Biochemist: The target is a DUF721 domain-containing protein from a Deltaproteobacteria bacterium: MNSIEVDDRLRHWANAKALPPADVQKWLAMSEPGRTWLLEIAENLKMHTGQFIVILALLEEIAIREGQDIGEILACPSLRRVLNSAGSGPGRARALIDELRARRYPRLKLASERLAQAVAAIKLPPGIRIVLPRDLASDEVRVEIVAHGSAKMEQLLACLMAKSREIIRLAAMLGGADGGLEVE

The starting binder is: MTPEQREQIARNRAIYRRLQERVEAGRSVGLARLAKLFRILLFPYTPPDLDRKVEALVAEIERRRAQ

Modelled complex:
Amino acid sequence: MNSIEVDDRLRHWANAKALPPADVQKWLAMSEPGRTWLLEIAENLKMHTGQFIVILALLEEIAIREGQDIGEILACPSLRRVLNSAGSGPGRARALIDELRARRYPRLKLASERLAQAVAAIKLPPGIRIVLPRDLASDEVRVEIVAHGSAKMEQLLACLMAKSREIIRLAAMLGGADGGLEVE
Amino acid sequence: MTPEQREQIARNRAIYRRLQERVEAGRSVGLARLAKLFRILLFPYTPPDLDRKVEALVAEIERRRAQ
Repeated sequence: MNSIEVDDRLRHWANAKALPPADVQKWLAMSEPGRTWLLEIAENLKMHTGQFIVILALLEEIAIREGQDIGEILACPSLRRVLNSAGSGPGRARALIDELRARRYPRLKLASERLAQAVAAIKLPPGIRIVLPRDLASDEVRVEIVAHGSAKMEQLLACLMAKSREIIRLAAMLGGADGGLEVE
Repeated sequence: MTPEQREQIARNRAIYRRLQERVEAGRSVGLARLAKLFRILLFPYTPPDLDRKVEALVAEIERRRAQ
């Protein structure tokens, strides 16, 4: 596909999705490989405008921090594997965003994985779920209990109390002893 | 540099100062606060002086957590 055909389809997709003019200009300013690869992603994954804007921002930030062209980033084998995987367009779009976030924030991904492993180690029964904040953006630890009937609720509450030390340790891992994550 | 970027740098300096004070006071730093420092390091327009300070603070926090 030649550059003129790519740019025509890019503008068509952007118009159909009501992509903001500033984002269209960022896309058109890319090298030819960057414009082409991103168009293939946009068309094949059937992304919402919001998902596309997130991907564009992540690509720009990675390019700045790593000193790479966006076309080179998109040619990366790990990203190509996600794009060529089995699955729905929306599922692959989410996986692409996750992969870009992992590349953008490797320390954050490692910290999130450590917390997820700590939750898994508690071995909570079905009906109790710990929900951790996305991207470690808060120190909130949410515990959800879903029980049908008072006997089941009593059983789940007893299990929760039996695991209290592990849950308290998890809260300390995330927020420290005194919490108070304030405005920062 | 845009006004938005300049404002974010100012916010990031305030985050650094608060966490440095917390560490100097010997108070605990959990992963959520450590993540704030990671975000400063990954902000594309972080000034070099702030970048060095935040890296040093992360290293100190990680050292204390390893004890």

Structural biologist: Every structure and binding outcome here is computed, not measured.

Biochemist: Identify the impact of methionine in place of Ile15, glutamate in place of Ala35 and glutamine in place of Phe38 in the binder. Ile15, in helix 1, has no steady contact; in helix 2, Ala35 meets target Leu136 and Phe38 meets target Arg107 and Leu108.

Structural biologist: Predicted binding drops sharply. No reliable pose emerges, but polar groups probably suit those leucines poorly.

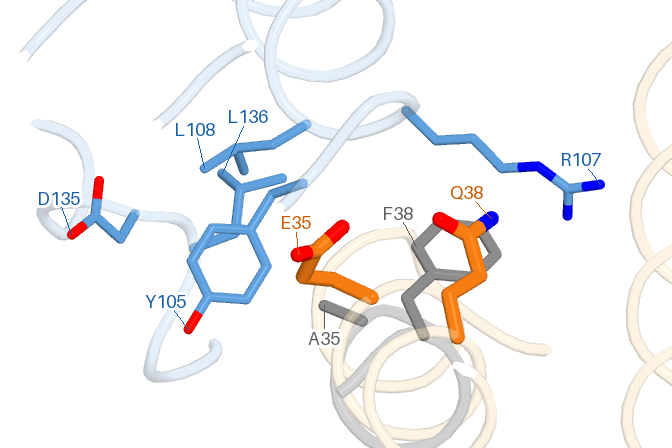
Glutamate in place of Ala35 and glutamine in place of Phe38 near target Leu108 and Leu136, with old side chains gray, new ones orange and the target blue. Dashes in these pictures mark polar contacts in a single prediction; the description keeps to bonds found in a majority of the models.

Biochemist: Does leucine in place of Arg18, a helix 1 residue touching target Glu184, with valine in place of Ala35, hold the target more firmly?

Structural biologist: No, less firmly in the prediction. Again the pose is uncertain; valine may crowd alanine's spot.

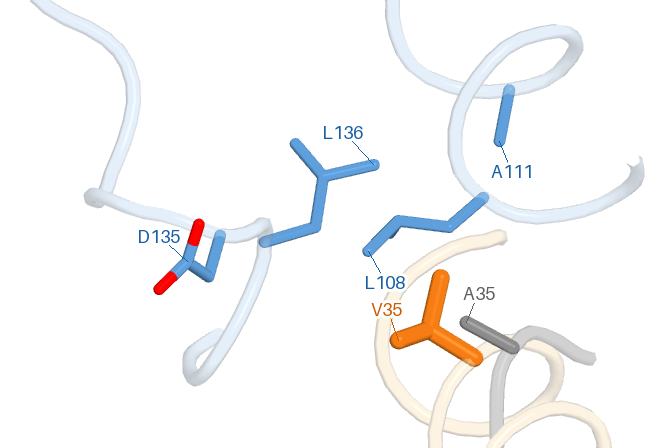
Valine in place of Ala35, near target Leu108 and Leu136.

Biochemist: Could lysine in place of Arg27, arginine in place of Ser28 and phenylalanine in place of Leu31 boost binding? The two loop residues bond to target Asp178 and Ala177, respectively; Leu31, in helix 2, meets target Leu115.

Structural biologist: No, predicted binding falls. Phe31 touches more residues, but the Asp178 salt bridge and Ala177 hydrogen bond disappear, perhaps outweighing that.

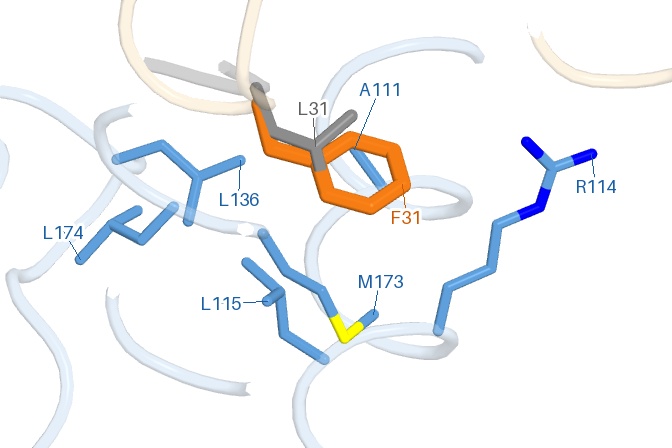
Phenylalanine in place of Leu31, near target Leu115 and Met173.

Biochemist: Does affinity rise with lysine in place of Arg11 and aspartate in place of Leu42? Arg11, in helix 1, lacks steady contacts; Leu42, in helix 2, lies against target Arg104 and Tyr105.

Structural biologist: Yes, predicted affinity improves greatly, making this the running best. Lys11 stays clear, while Asp42 keeps a backbone bond to target Arg104 and pairs with target Arg107, replacing binder Glu55. An acid plausibly suits this arginine-rich patch.

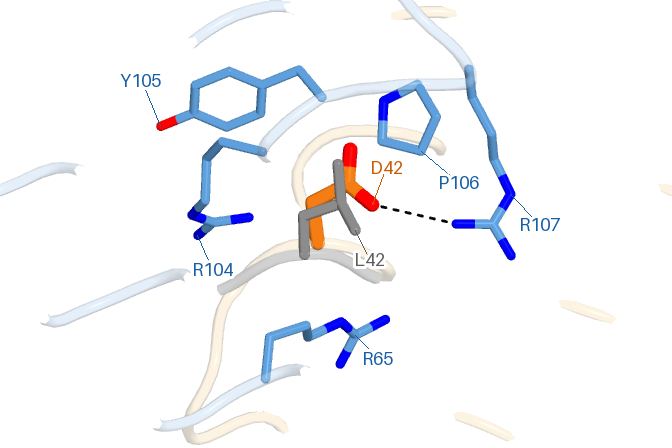
Aspartate in place of Leu42, near target Arg104, Tyr105 and Arg107.

Biochemist: Is binding impaired by tyrosine in place of Phe43, a loop residue grazing target Arg104, and glutamate in place of Ala56, off the interface in helix 3?

Structural biologist: No, predicted binding is preserved. Neither gains a contact, and the running best stands.

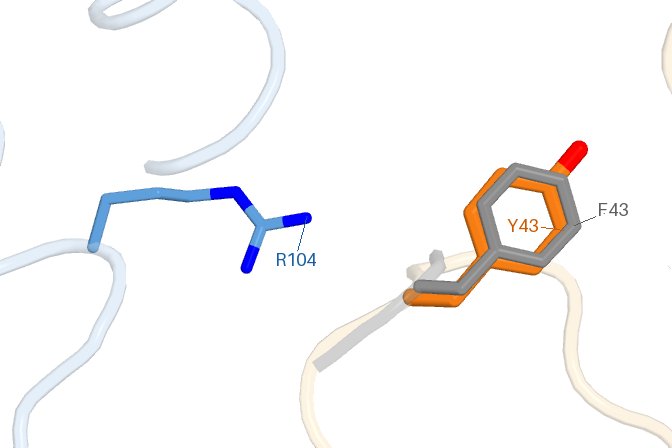
Tyrosine in place of Phe43, near target Arg104.

Biochemist: What would you expect from alanine in place of Arg22, valine in place of Arg33 and tyrosine in place of Ala35? Arg22, in helix 1, pairs with target Asp178 and Glu184; Arg33, in helix 2, bonds to target Gly175, Gly179 and Glu184.

Structural biologist: Expect much weaker binding. Tyr35 reaches target Leu108 and Asp135, but both arginines' polar bonds vanish, probably loosening the target's acidic tail.

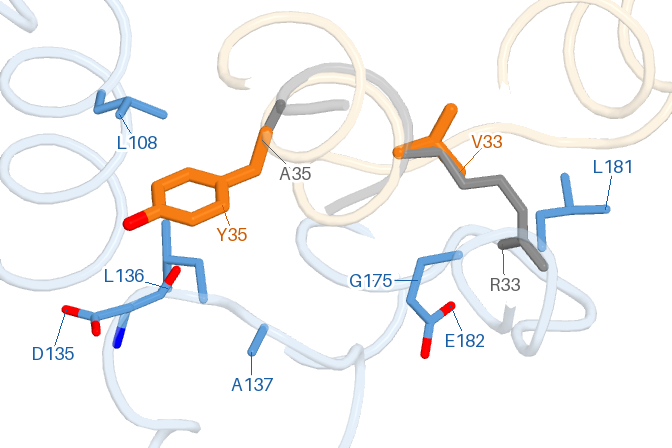
Tyrosine in place of Ala35 and valine in place of Arg33, near target Leu136 and Leu181.

Biochemist: Identify the impact of asparagine in place of Arg22 and leucine in place of Ala32, which sits in helix 2 against target Asp139 and Leu174.

Structural biologist: Predicted binding decreases. Asn22 loses the salt bridges, and Leu32 shifts toward target Ala137 and Ser138, suggesting limited room.

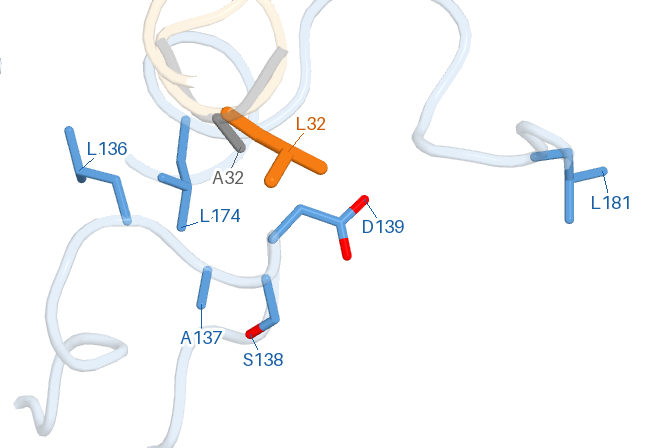
Leucine in place of Ala32, near target Ser138, Asp139 and Leu174.

Biochemist: Is the target held more firmly with threonine in place of Gly30 and tyrosine in place of the binder's Arg65? Gly30, in a loop, skims target Ala172 through Gly176; Arg65, in helix 3, faces the like-charged target Arg114.

Structural biologist: No, far less firmly in the prediction. Tyr65 has no steady contact. Thr30 bonds to target Leu174, but the bonds to target Ala177 and Asp178 go, so it may displace their loop.

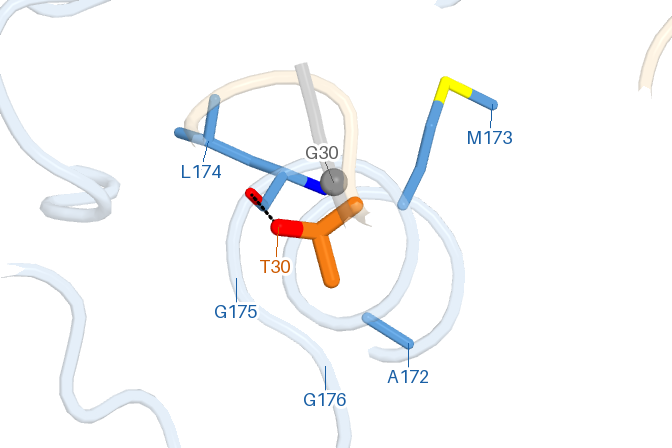
Threonine in place of Gly30, near target Leu174 and Gly175.

Biochemist: Could lysine in place of Arg22 and serine in place of Arg33, both contacting the acidic tail, boost binding?

Structural biologist: No, predicted binding falls. Lys22 bonds to target Gly179 but forms no salt bridge, and serine seems too short to replace arginine's hydrogen bonds.

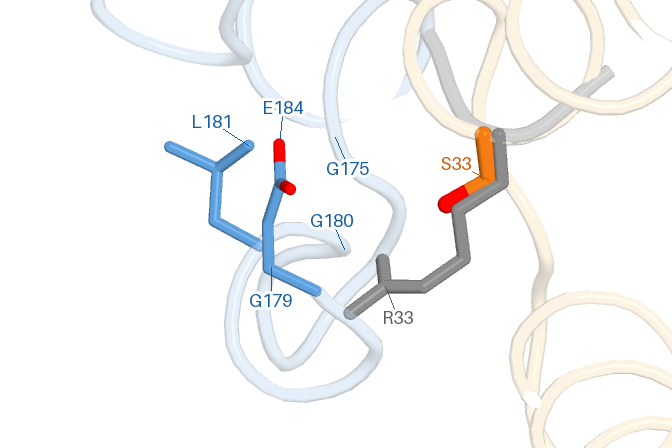
Serine in place of Arg33, near target Gly175, Gly179 and Gly180.

Biochemist: Does affinity rise with arginine in place of Ala10, alanine in place of Leu41 and asparagine in place of binder Arg65? Ala10, in helix 1, lacks steady contacts; Leu41, in helix 2, touches target Arg65 and Arg107.

Structural biologist: Yes, predicted affinity improves, and this becomes the running best. The new residues scarcely touch the target, and binder Glu55 takes target Arg107 back from Asp42. Less repulsion from target Arg114 may help, though no mutation is isolated.

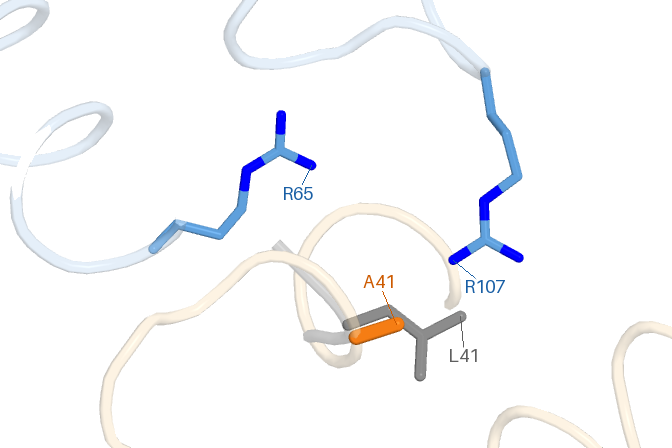
Alanine in place of Leu41, near target Arg65 and Arg107.

Biochemist: Is binding impaired by leucine in place of Ser28, threonine in place of Arg33 and leucine in place of Glu55, that helix 3 partner of target Arg107?

Structural biologist: Yes, severely in the prediction. All three positions lose their polar bonds, and binder Arg22 releases target Asp178. The tail again seems poorly held.

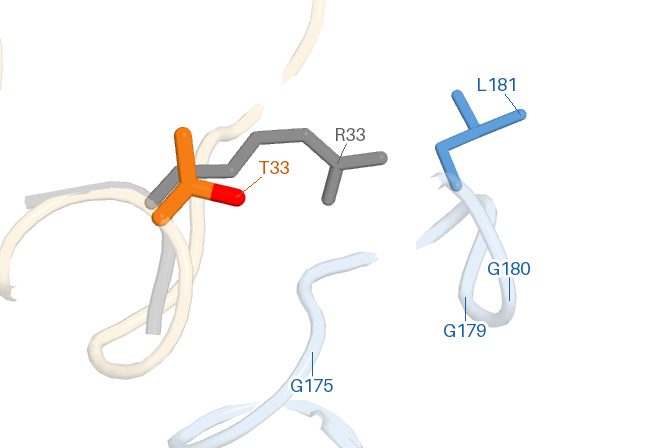
Threonine in place of Arg33, near target Gly175, Gly179 and Leu181.

Biochemist: What would you expect from glutamate in place of Ala14, glutamate in place of Arg18 and arginine in place of Glu60? Only Arg18 has a steady contact, now a salt bridge to target Glu184.

Structural biologist: Expect roughly unchanged binding, so the running best stays. None holds the target, suggesting that bridge is dispensable.

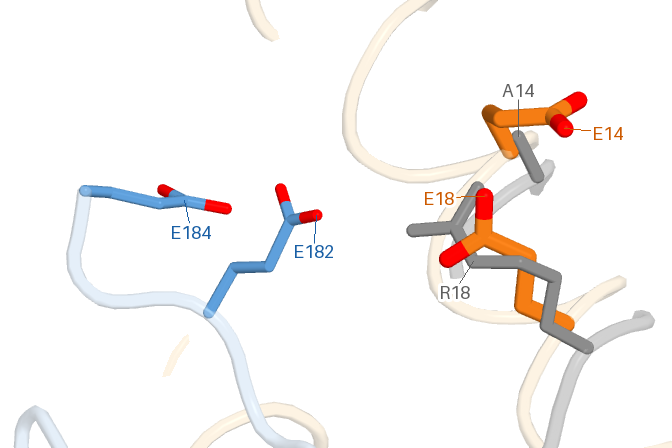
Glutamate in place of both Arg18 and Ala14, with target Glu182 and Glu184.

Biochemist: Identify the impact of glutamine in place of Arg18, tyrosine in place of Arg22 and valine in place of Ala41. The arginines pair with target Glu184 and Asp178; Ala41 grazes target Arg107.

Structural biologist: Predicted binding is essentially unaffected, and the mutant isn't kept. Both bridges go, though binder Arg27 still holds Asp178. Earlier losses may therefore owe more to the mutations accompanying those at Arg22.

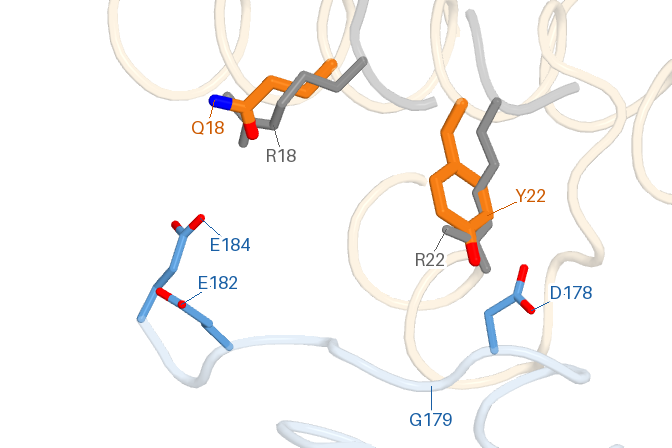
Tyrosine in place of Arg22 and glutamine in place of Arg18, near target Asp178 and Glu184.

Biochemist: Does tyrosine in place of Phe43, now with lysine in place of Asp51, off the interface in helix 3, hold the target more firmly?

Structural biologist: No, about as firmly as the running best in the prediction. Tyr43 only brushes target Arg104 and Lys51 stays clear, so both seem peripheral.

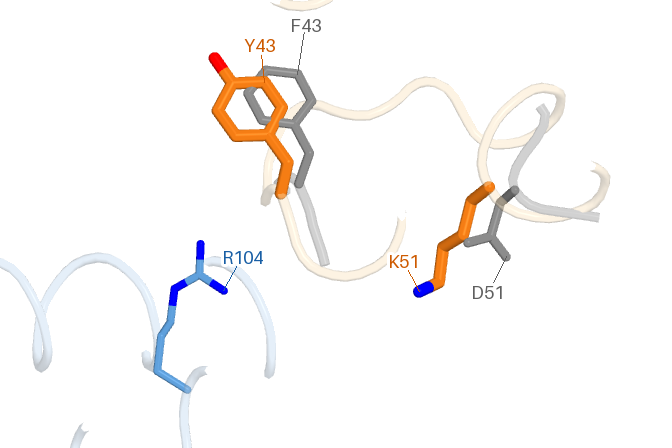
Tyrosine in place of Phe43 and lysine in place of Asp51, with target Arg104.

Biochemist: Could asparagine in place of Arg18, phenylalanine in place of Leu31 and valine in place of Ala32 boost binding? The latter two form backbone bonds with target Leu174.

Structural biologist: No, predicted binding falls. Those bonds survive, but binder Arg33 loses target Gly179 and binder Lys36 loses target Leu181. Extra bulk may nudge the tail away.

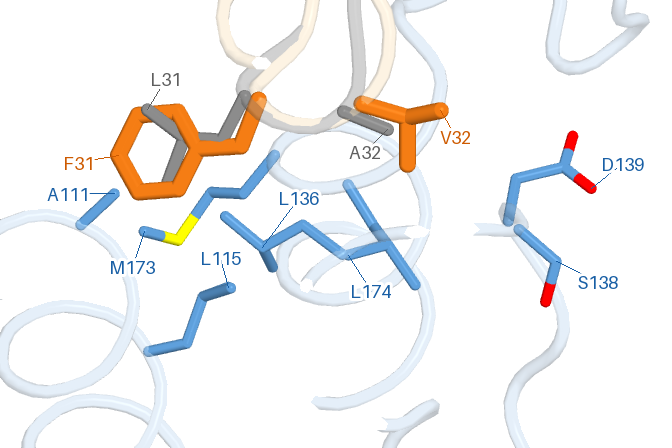
Phenylalanine in place of Leu31 and valine in place of Ala32, near target Leu115 and Leu174.

Biochemist: Does affinity rise with glutamine in place of Ala32, valine in place of Ala35 and glycine in place of Ala41, three small helix 2 residues facing the target?

Structural biologist: No, predicted affinity drops steeply. Gln32 bonds to target Ala137 and Val35 reaches target Leu108, yet the same tail contacts go. Crowding is plausible, and glycine may weaken the helix.

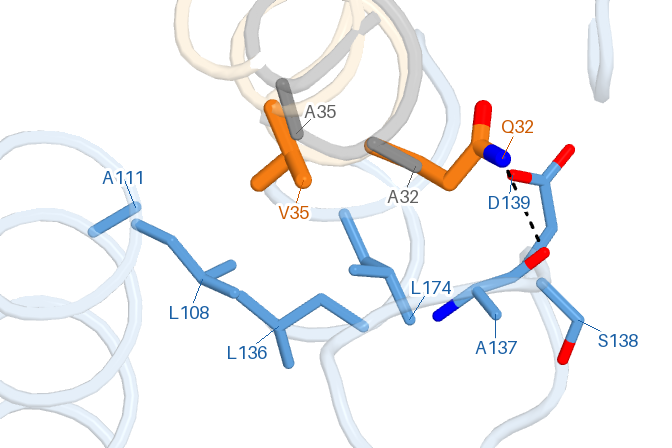
Glutamine in place of Ala32 and valine in place of Ala35, near target Leu136 and Ala137.

Biochemist: Is binding impaired by arginine in place of Lys36 and methionine in place of Arg39? In helix 2, Lys36 contacts target Leu181 and Glu184, and Arg39 bonds to target Asp135.

Structural biologist: No, predicted binding is preserved, and the running best remains. Those contacts go, but Met39 meets target Tyr105 and binder Asp42 pairs with target Arg65 and Arg107, perhaps compensating.

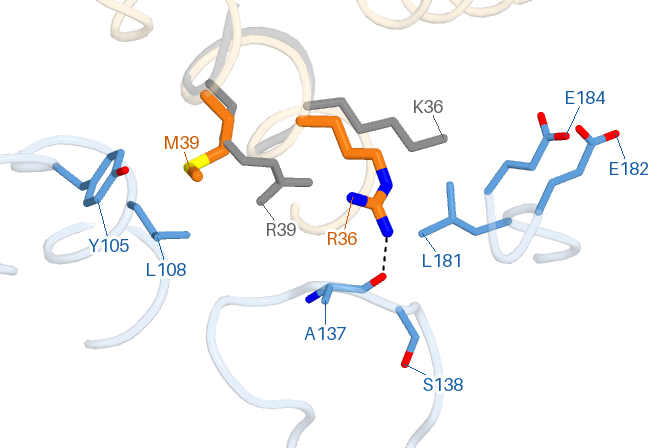
Arginine in place of Lys36 and methionine in place of Arg39, near target Tyr105 and Leu181.

Biochemist: What would you expect from alanine in place of Arg27, proline in place of Asp42 and glutamine in place of Glu55? They contact target Asp178, Tyr105 and Arg107, respectively.

Structural biologist: Expect weaker binding. Pro42 keeps the backbone bond to target Arg104, but two salt bridges vanish, and losing both acids probably leaves Arg107 unpaired.

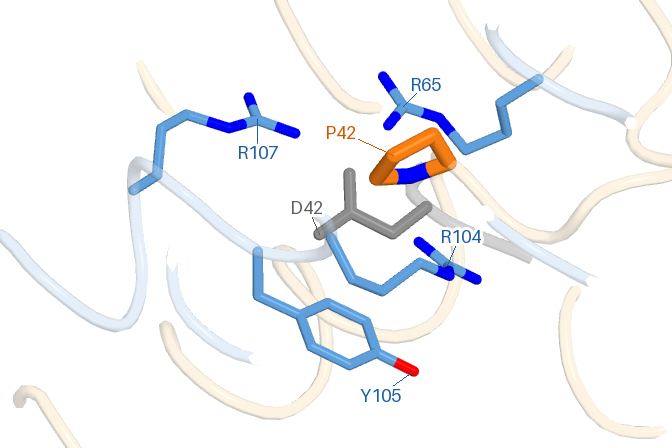
Proline in place of Asp42, near target Arg104 and Arg107.

Biochemist: Which design is best overall, and what does this target want?

Structural biologist: The mutant carrying Arg10, Lys11, Ala41, Asp42 and Asn65, predicted to bind far better than the start: MTPEQREQIRKNRAIYRRLQERVEAGRSVGLARLAKLFRIADFPYTPPDLDRKVEALVAEIERRNAQ

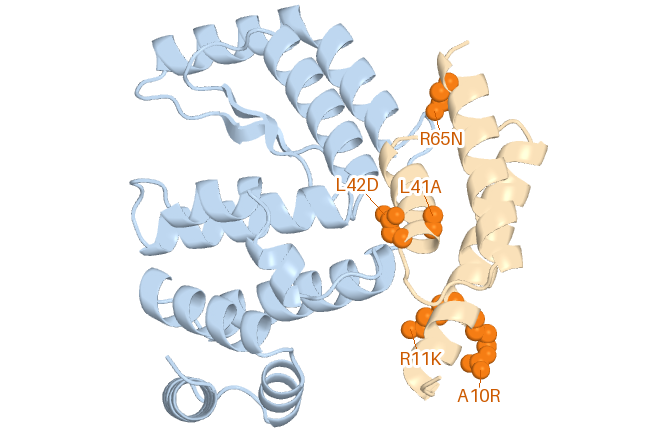
The final complex, with the target pale blue, the binder pale orange and side chains that differ from the start as orange spheres.

Structural biologist: Most mutations come in groups, so individual preferences are inferred. The predictions favor a close-fitting helix 2, with binder Leu31 and Ala32 bonding to the backbone around target Leu174, Ala35 against target Leu136 and Phe38 against target Arg107. They favor binder Arg27, Ser28 and Arg33 holding the acidic, glycine-rich tail, and the acids Asp42 and Glu55 facing the arginine patch. Binder positions 18, 22, 36, 39 and 43 tolerate some changes. The predictions argue against extra bulk at 30, 31, 32 and 35, shortening Arg33, removing both acids and, more tentatively, positive charge beside target Arg114.